Biochemist: Which surface of the target does this nanobody cover?

Structural biologist: A helical face of a DUF1476 domain-containing protein from Rhizobiaceae, where hydrophobic side chains lie among charged ones. The structures and binding outcomes here all come from computation, and none is measured.

Biochemist: These are the sequences, each numbered straight through rather than by an antibody scheme.

Target: MTALKKRAQALENQFARQAEIQFKARVRGSKMVGRWAAYTMGLDDVEAYARTVAVKQVVEPHRLLEQLRQDFSSAGVAVSDADIDSRIHQFIEQATDEIFAGQ

Starting nanobody: QVQLVESGGGLVQAGGSLRLSCVVSGSYDLDVIFGWYRQAPGKQRELVAAILSEGATNYVDSVKGRFTISKDNAKKTVYLQMNSLKPEDTADYFCNLDYVFTNEDDVWGQGTQVTVSS

The predicted pose of the binder on its target:
């Protein structure tokens, strides 16, 4: 294998590994978001709600904030878009750090 | 203790199809990710497709539109349908269960070889 081919393959491996970590961090982090939101709304089945949030993050990540806003509104709980956005970023960053540290 | 057993690999011509099966035995938490990984000779293992217990799926770009991950809860089986196979899909394919919310070690199957001839 030539030096250029070895280098190209190493870069591809790095990219695939980062994508895997980011995917797992989004799943773990969005479950943390879901738990926070469920506690804030006073839901009985916190883990069931958190699973729906994780599904939304995987399927339609660009609509996650919209779903949380709607759910808070339906529950009669006032939470600002800024607070929701901050929690999403905080928990995904925390999950990323936890996955990296466990390597 | 969970065990994963893969089957369905083999030799196939480019453009062909294969369906991999992963039979899951034992008890596991609902908060897991099932994944199919592959490892070609001289390469590191890579995640190819993942499915959450709720059915949401994720794919790497190189297989989108060609591969489909699915599961049958009644049969406790995870599938990877591989269509439009290319020689670069040649690899050992491994089923994986990831405890995404803990630091517990993943569970791996022993793998099944897929060889795509040109």
């Amino acid at each position: 294998m030539t030096a250029l081919k070895k280098r190209a393959q190493a870069l591809e491996n790095q990219f695939a590994r980062q994508a895997e970590i980011q995917f797992k961090a989004r799943v773990r982090g969005s479950k943390m978001v879901g738990r926070w939101a469920a506690y804030t709304m006073g839901l009985d089945d916190v883990e069931a709600y958190a699973r729906t949030v994780a599904v939304k993050q995987v399927v339609e990540p660009h609509r996650l904030l919209e779903q949380l806003r709607q759910d808070f509104s339906s529950a009669g709980v006032a939470v600002s878009d800024a607070d929701i956005d901050s929690r999403i970023h905080q928990f995904i960053e925390q999950a990323t750090d936890e996955i990296f540290a466990g390597q | 203790q969970v065990q994963l057993v893969e089957s369905g690999g083999g030799l196939v011509q480019a453009g062909g199809s294969l369906r991999l099966s992963c039979v899951v035995s034992g008890s596991y938490d609902l908060d897991v990710i099932f994944g199919w990984y592959r490892q070609a000779p001289g390469k590191q293992r890579e995640l190819v497709a993942a499915i959450l217990s709720e059915g949401a799926t994720n794919y790497v770009d190189s297989v989108k539109g060609r591969f489909t991950i699915s599961k049958d809860n009644a049969k406790k089986t995870v599938y990877l349908q591989m269509n439009s196979l290319k020689p670069e899909d040649t690899a050992d394919y491994f089923c994986n269960l990831d405890y995404v919310f803990t630091n517990e070690d993943d569970v791996w199957g022993q793998g099944t070889q897929v060889t795509v001839s040109s």

The first mutant is F101R, in CDR3. How does it fare?

Structural biologist: It ranks worse than the start. The binder's Phe101 lies against the target's Arg28 and Lys31. Arginine forms a salt bridge with the target's Glu47, but also comes near its Arg35. Repulsion and lost aromatic packing may outweigh the new bridge.

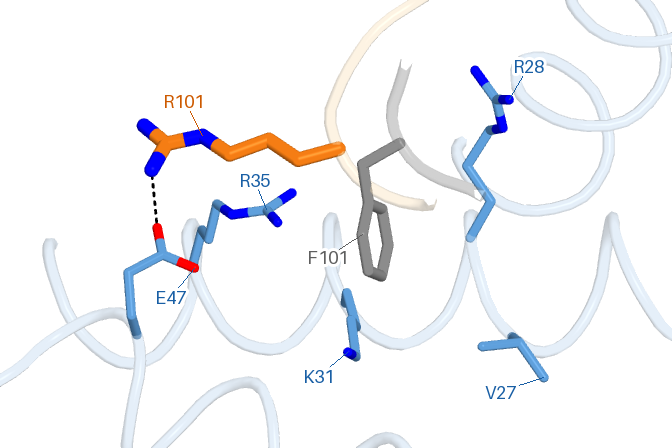
F101R near the target's Arg28, Lys31, Arg35 and Glu47, with the old side chain gray, the new one orange and target residues blue. The close-ups each come from a single predicted structure, whose polar contacts are dashed; the discussion ignores those that don't recur across predictions.

Biochemist: What about V32S with I33V, in CDR1?

Structural biologist: The pair ranks far worse, and no reliable pose emerges. The binder's Ile33 covers the target's Phe23 and Val27, while its Val32 has no steady contact. Shortening the isoleucine could loosen that hydrophobic patch, or serine could unsettle the loop; the two effects can't be separated.

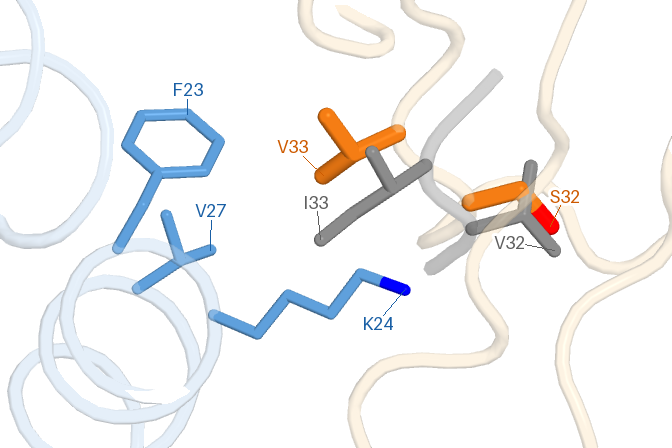
V32S and I33V, with the target's Phe23, Lys24 and Val27.

Biochemist: And L30E, in the same loop?

Structural biologist: That is expected to be a much weaker binder. The original leucine only grazes the target's Arg51, and glutamate makes a salt bridge with it. That looks like a gain, so the contacts don't explain the result.

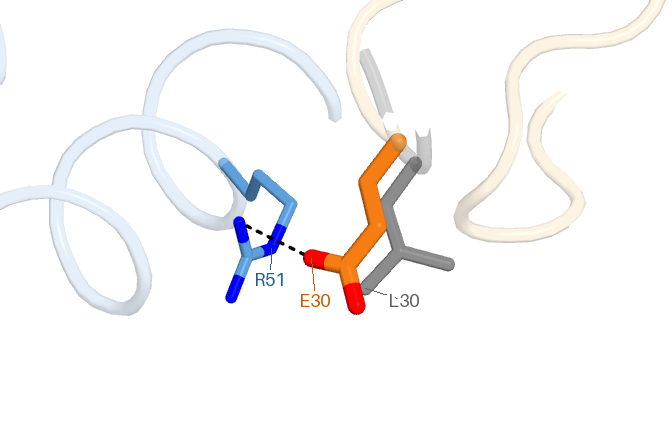
L30E beside the target's Arg51.

Biochemist: What does N58Y do in CDR2?

Structural biologist: It ranks better and becomes the running best. Both asparagine and tyrosine rest against the target's Phe23. The partner is unchanged, but an aromatic ring plausibly offers it a broader nonpolar surface than a small amide does.

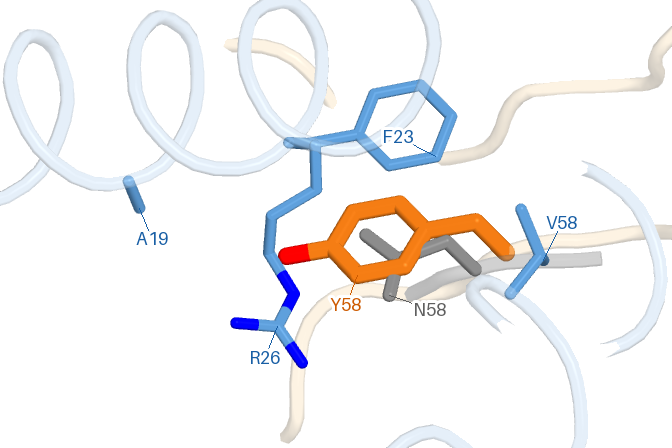
N58Y with the target's Ala19, Phe23, Arg26 and Val58.

Biochemist: Suppose D98W, in CDR3, is added to that.

Structural biologist: The mutation is computed to be favorable and joins the running best. Aspartate forms a salt bridge with the target's Lys24. Tryptophan gives that up, but stays against Lys24 and also reaches the target's Val27, Arg28 and Ile99. Lysine and arginine have long hydrocarbon stems, and covering these along with hydrophobic neighbors seems worth more than the charge pair.

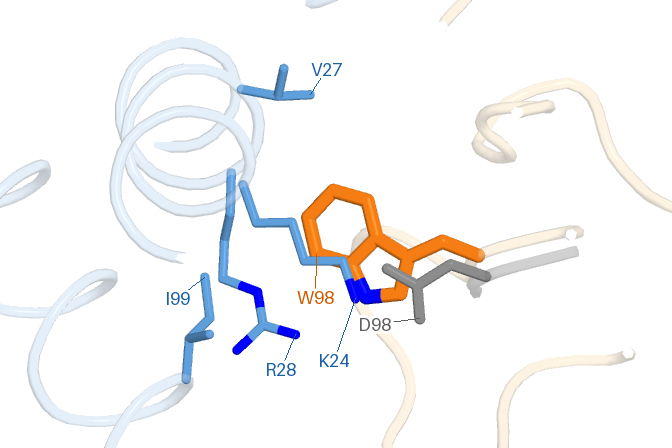
D98W among the target's Lys24, Val27, Arg28 and Ile99.

Biochemist: How about L30G together with D31K?

Structural biologist: This mutant ranks far below the running best. The binder's Leu30 by now leans on the target's Arg51, and glycine loses that contact. The binder's Asp31 pairs with the target's Lys31; its lysine replacement meets the target's Glu47 instead and sits near the like-charged Arg35. Either mutation could be responsible.

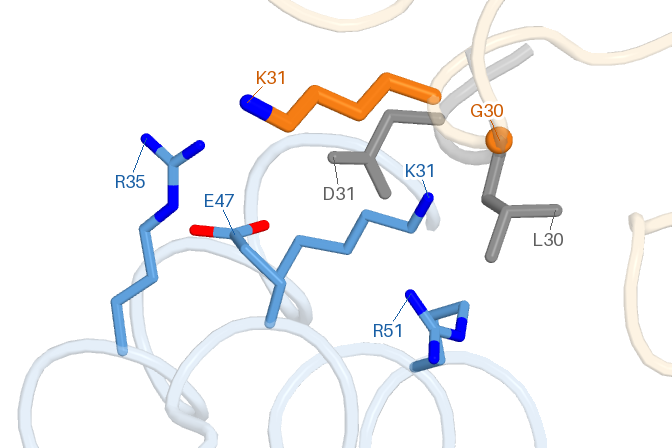
L30G and D31K, with the target's Lys31, Arg35, Glu47 and Arg51.

Biochemist: Next is the reversion Y58N, combined with N103G in CDR3.

Structural biologist: Together they are expected to give a stronger binder, so this is the new running best, with Trp98 retained. The restored asparagine still touches the target's Phe23. The binder's Asn103 has no steady contact, while glycine just brushes the target's Arg28. The binder's Tyr37 regains a hydrogen bond to the target's Lys24, and its Leu52 moves from the target's Ala54, Val55 and Val58 to Val27. Glycine might let CDR3 settle differently, but neither mutation can take the credit alone.

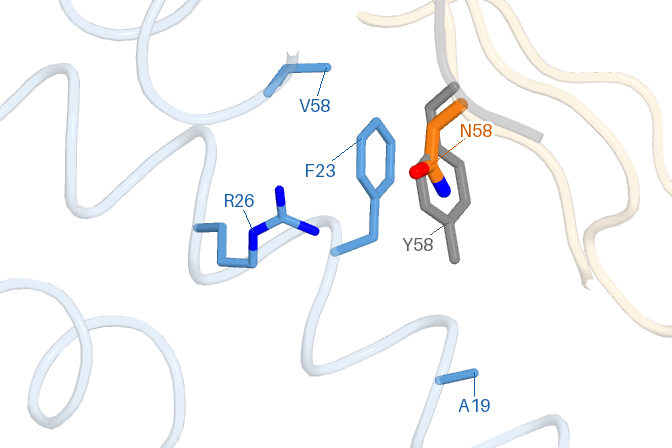
Y58N with the target's Ala19, Phe23, Arg26 and Val58.

Biochemist: What happens with D31K by itself?

Structural biologist: It is computed to be strongly unfavorable. The salt bridge to the target's Lys31 disappears, and the new lysine scarcely reaches the target's Arg51. The pose shifts, and the binder's Ile33 leaves the target's Val27. Although the binder's Asp31 sits near the target's acidic Glu47, the surrounding basic residues appear to suit a negative charge better than a positive one.

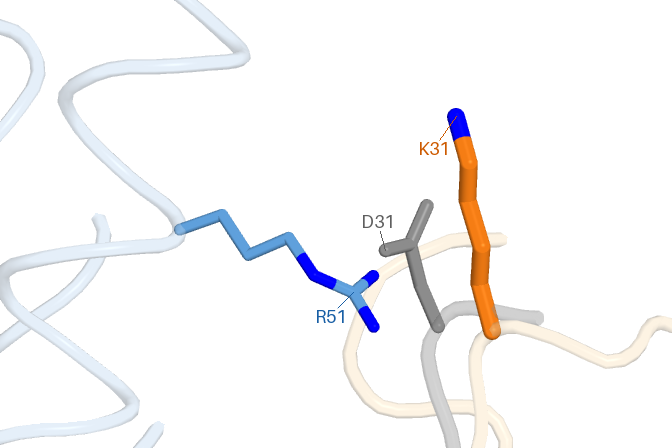
D31K near the target's Arg51, with the old binder laid onto the new pose.

Biochemist: And L52F, in CDR2?

Structural biologist: It ranks far worse. Leucine touches the target's Val27, and phenylalanine extends to Ala54, Val55 and Val58 as well. However, the binder's Tyr37 loses its hydrogen bonds to the target's Glu20 and Lys24, and its Leu47 comes off Glu20. The larger ring may gain local packing at the expense of the framework's fit.

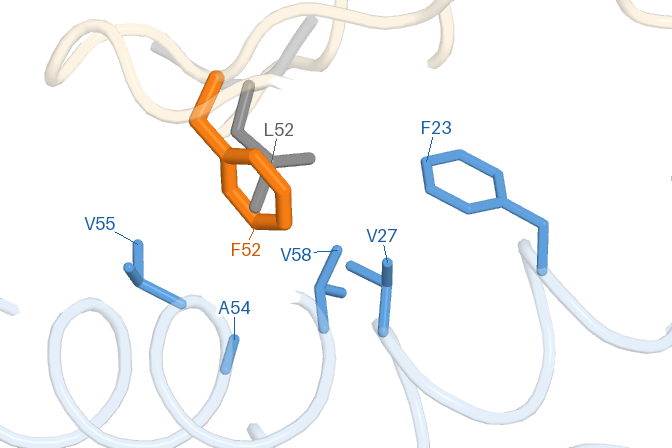
L52F among the target's Phe23, Val27, Ala54, Val55 and Val58.

Biochemist: Where does T102D, in CDR3, land?

Structural biologist: It ranks about the same and isn't carried forward. Threonine makes only glancing contact with the target's Arg28, and aspartate finds no steady partner. A nearby arginine evidently doesn't guarantee a salt bridge.

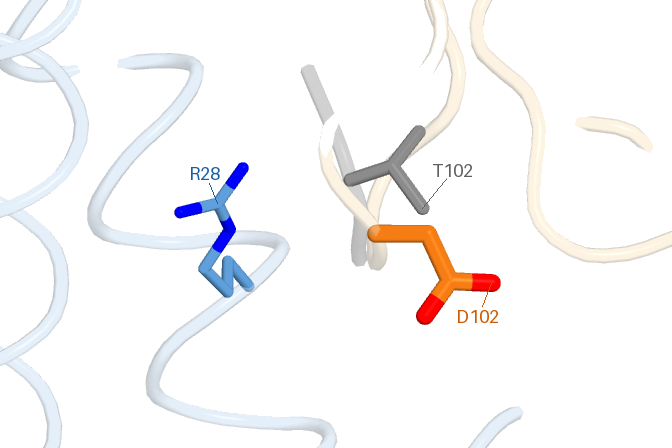
T102D near the target's Arg28.

Biochemist: What of A50Y, in CDR2?

Structural biologist: A weaker binder is expected. Alanine sits against the target's Phe23, and tyrosine adds its Val58. Meanwhile the binder's Tyr37 loses its bond to the target's Lys24, and its Leu47 parts from Glu20. I infer that there is little room here for a large side chain.

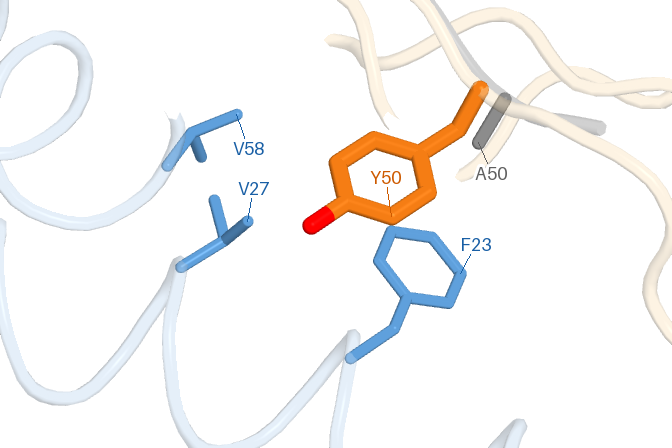
A50Y with the target's Phe23, Val27 and Val58.

Biochemist: How does V100A, in CDR3, compare?

Structural biologist: It ranks much worse. Valine nestles against the target's Val27, Arg28 and Lys31, and its backbone hydrogen-bonds to Arg28. Alanine keeps the hydrogen bond but loses the packing, which suggests that the branched side chain provides much of this position's value.

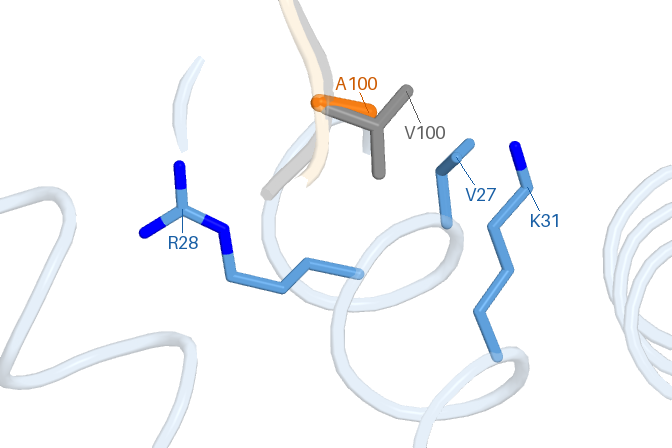
V100A with the target's Val27, Arg28 and Lys31.

Biochemist: And next door, F101H?

Structural biologist: That mutation is computed to be unfavorable. In the running best, phenylalanine lies along the target's Lys31 and Arg35, whereas histidine only skims its Arg28 and Arg35. A smaller, more polar ring probably covers those long side chains less well, in keeping with the earlier loss of packing with arginine.

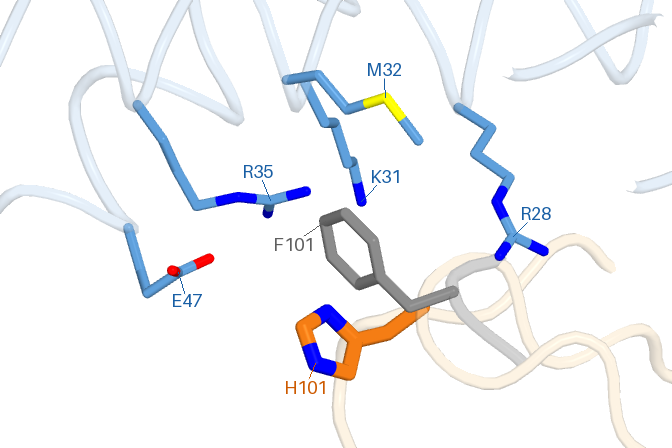
F101H near the target's Arg28, Lys31 and Arg35.

Biochemist: What about D31M with I33R, in CDR1?

Structural biologist: This mutant ranks far worse, with a pose too uncertain to read new contacts from. Methionine cannot make the salt bridge to the target's Lys31, and arginine puts a charge where isoleucine covers the target's Phe23 and Val27. Both are plausible costs, though their shares are unknown.

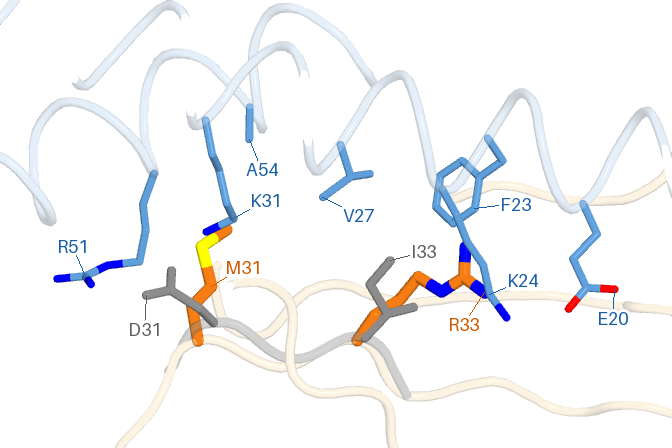
D31M and I33R laid onto the earlier design's pose, with the target's Phe23, Val27 and Lys31.

Biochemist: How do L30D and G103E do together?

Structural biologist: They are expected to make a weaker binder. Neither acid finds a steady partner, so the leucine's contact with the target's Arg51 and the glycine's light touch on its Arg28 both go unreplaced. The loss could come from either loop.

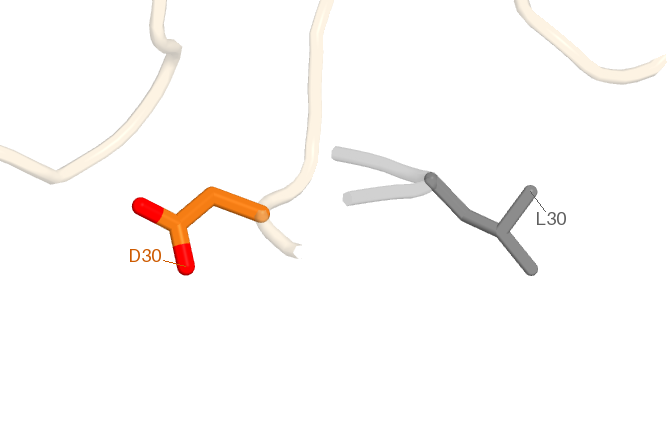
L30D, with the old binder laid onto the new pose and no target residue close enough to be drawn.

Biochemist: And A56F with N58Y, both in CDR2?

Structural biologist: The combination ranks worse. The binder's Ala56 touches the target's Val55 and Val58, but phenylalanine keeps only Val55. The new tyrosine holds the target's Phe23 and picks up Val58, while the binder's Tyr37 loses its bonds to the target's Glu20 and Lys24. N58Y helps in the starting design, so crowding by Phe56 is a suspect, though this background differs.

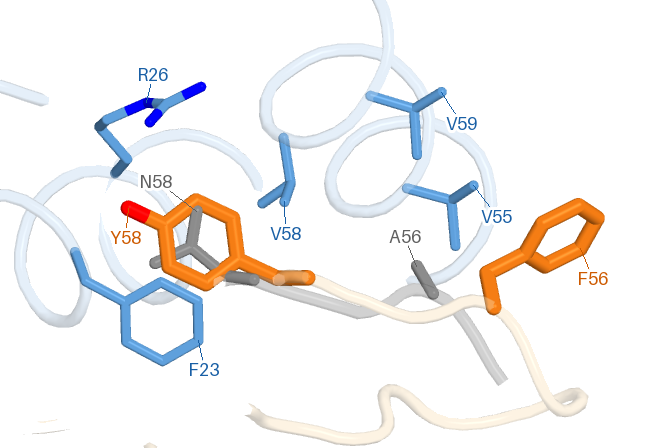
A56F and N58Y, with the target's Phe23, Val55 and Val58.

Biochemist: What if L30V accompanies F101H?

Structural biologist: The pair is computed to be unfavorable. Valine hardly reaches the target's Arg51, where leucine rests, and histidine keeps the phenylalanine's contact with the target's Arg35 but not with its Lys31. Since F101H also ranks worse alone, the valine's own effect is unclear.

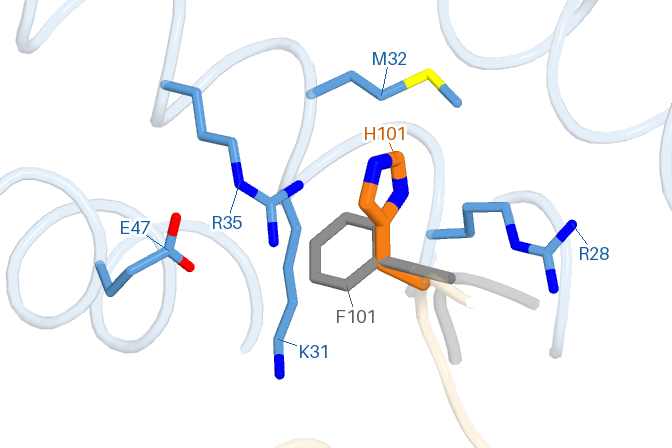
F101H with the target's Arg28, Lys31 and Arg35.

Biochemist: How does A50R turn out?

Structural biologist: It ranks below the running best. Arginine keeps alanine's contact with the target's Phe23 and adds a salt bridge to its Glu20. Yet, as with tyrosine here, the binder's Leu47 leaves Glu20 and its Tyr37 loses the target's Lys24. Bulk again looks like the problem.

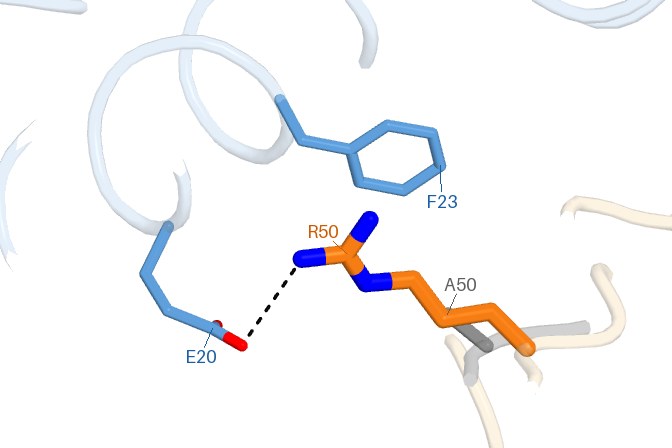
A50R with the target's Glu20 and Phe23.

Biochemist: And E54S, in CDR2?

Structural biologist: That mutant is expected to be a weaker binder. Glutamate lies against the target's Arg51 and Val55 and forms a salt bridge with the arginine. Serine, short and neutral, merely grazes Val55. The binder's Asp31 now pairs with Arg51, but apparently doesn't make up the loss.

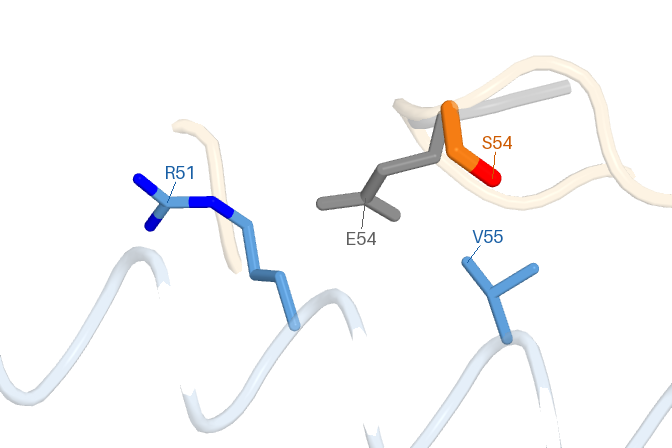
E54S with the target's Arg51 and Val55.

Biochemist: Which design is best overall?

Structural biologist: The one carrying D98W and N103G, with Asn58 restored. It ranks far better than the start, and its interface is predicted with confidence.

Final nanobody: QVQLVESGGGLVQAGGSLRLSCVVSGSYDLDVIFGWYRQAPGKQRELVAAILSEGATNYVDSVKGRFTISKDNAKKTVYLQMNSLKPEDTADYFCNLWYVFTGEDDVWGQGTQVTVSS

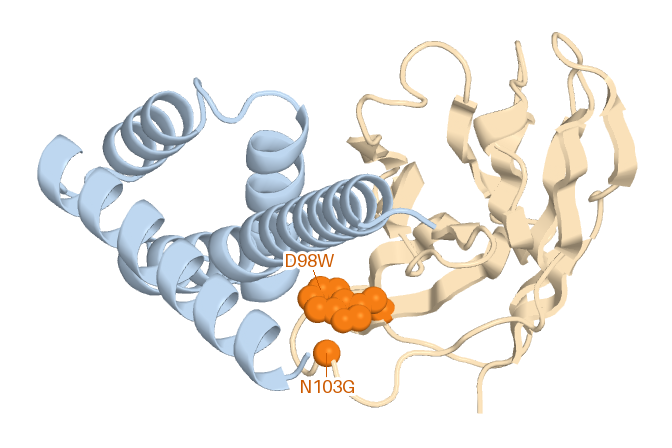
The whole final complex, with the target pale blue, the binder pale orange and the side chains that differ from the start as orange spheres.

Biochemist: So what does this target want from a binder?

Structural biologist: The predictions favor well-fitted nonpolar cover, led by CDR3. The binder's Trp98 supplies a large ring against the target's Lys24 and Ile99, its Val100 a branched side chain against Val27, Arg28 and Lys31, and its Phe101 a nonpolar ring along Lys31 and Arg35. The binder's Ile33 over the target's Phe23 and Val27 looks worth keeping too, though it only changes in paired mutations, as does the favored Gly103.

They also favor acids at binder positions 31 and 54, facing the target's Lys31 and Arg51, and leucine at binder position 30. In CDR2 they prefer modest side chains: Ala50, Leu52 and, less certainly, Ala56, with position 58 accepting asparagine or tyrosine depending on context. These leave the framework's Tyr37 and Leu47 seated on the target's Glu20.

The things to avoid are extra bulk at binder positions 50 and 52, smaller side chains at 100 and 101, and positive charge at 31 or 101. A new salt bridge is not enough, since those gained at binder positions 30, 50 and 101 all come with weaker predicted binding.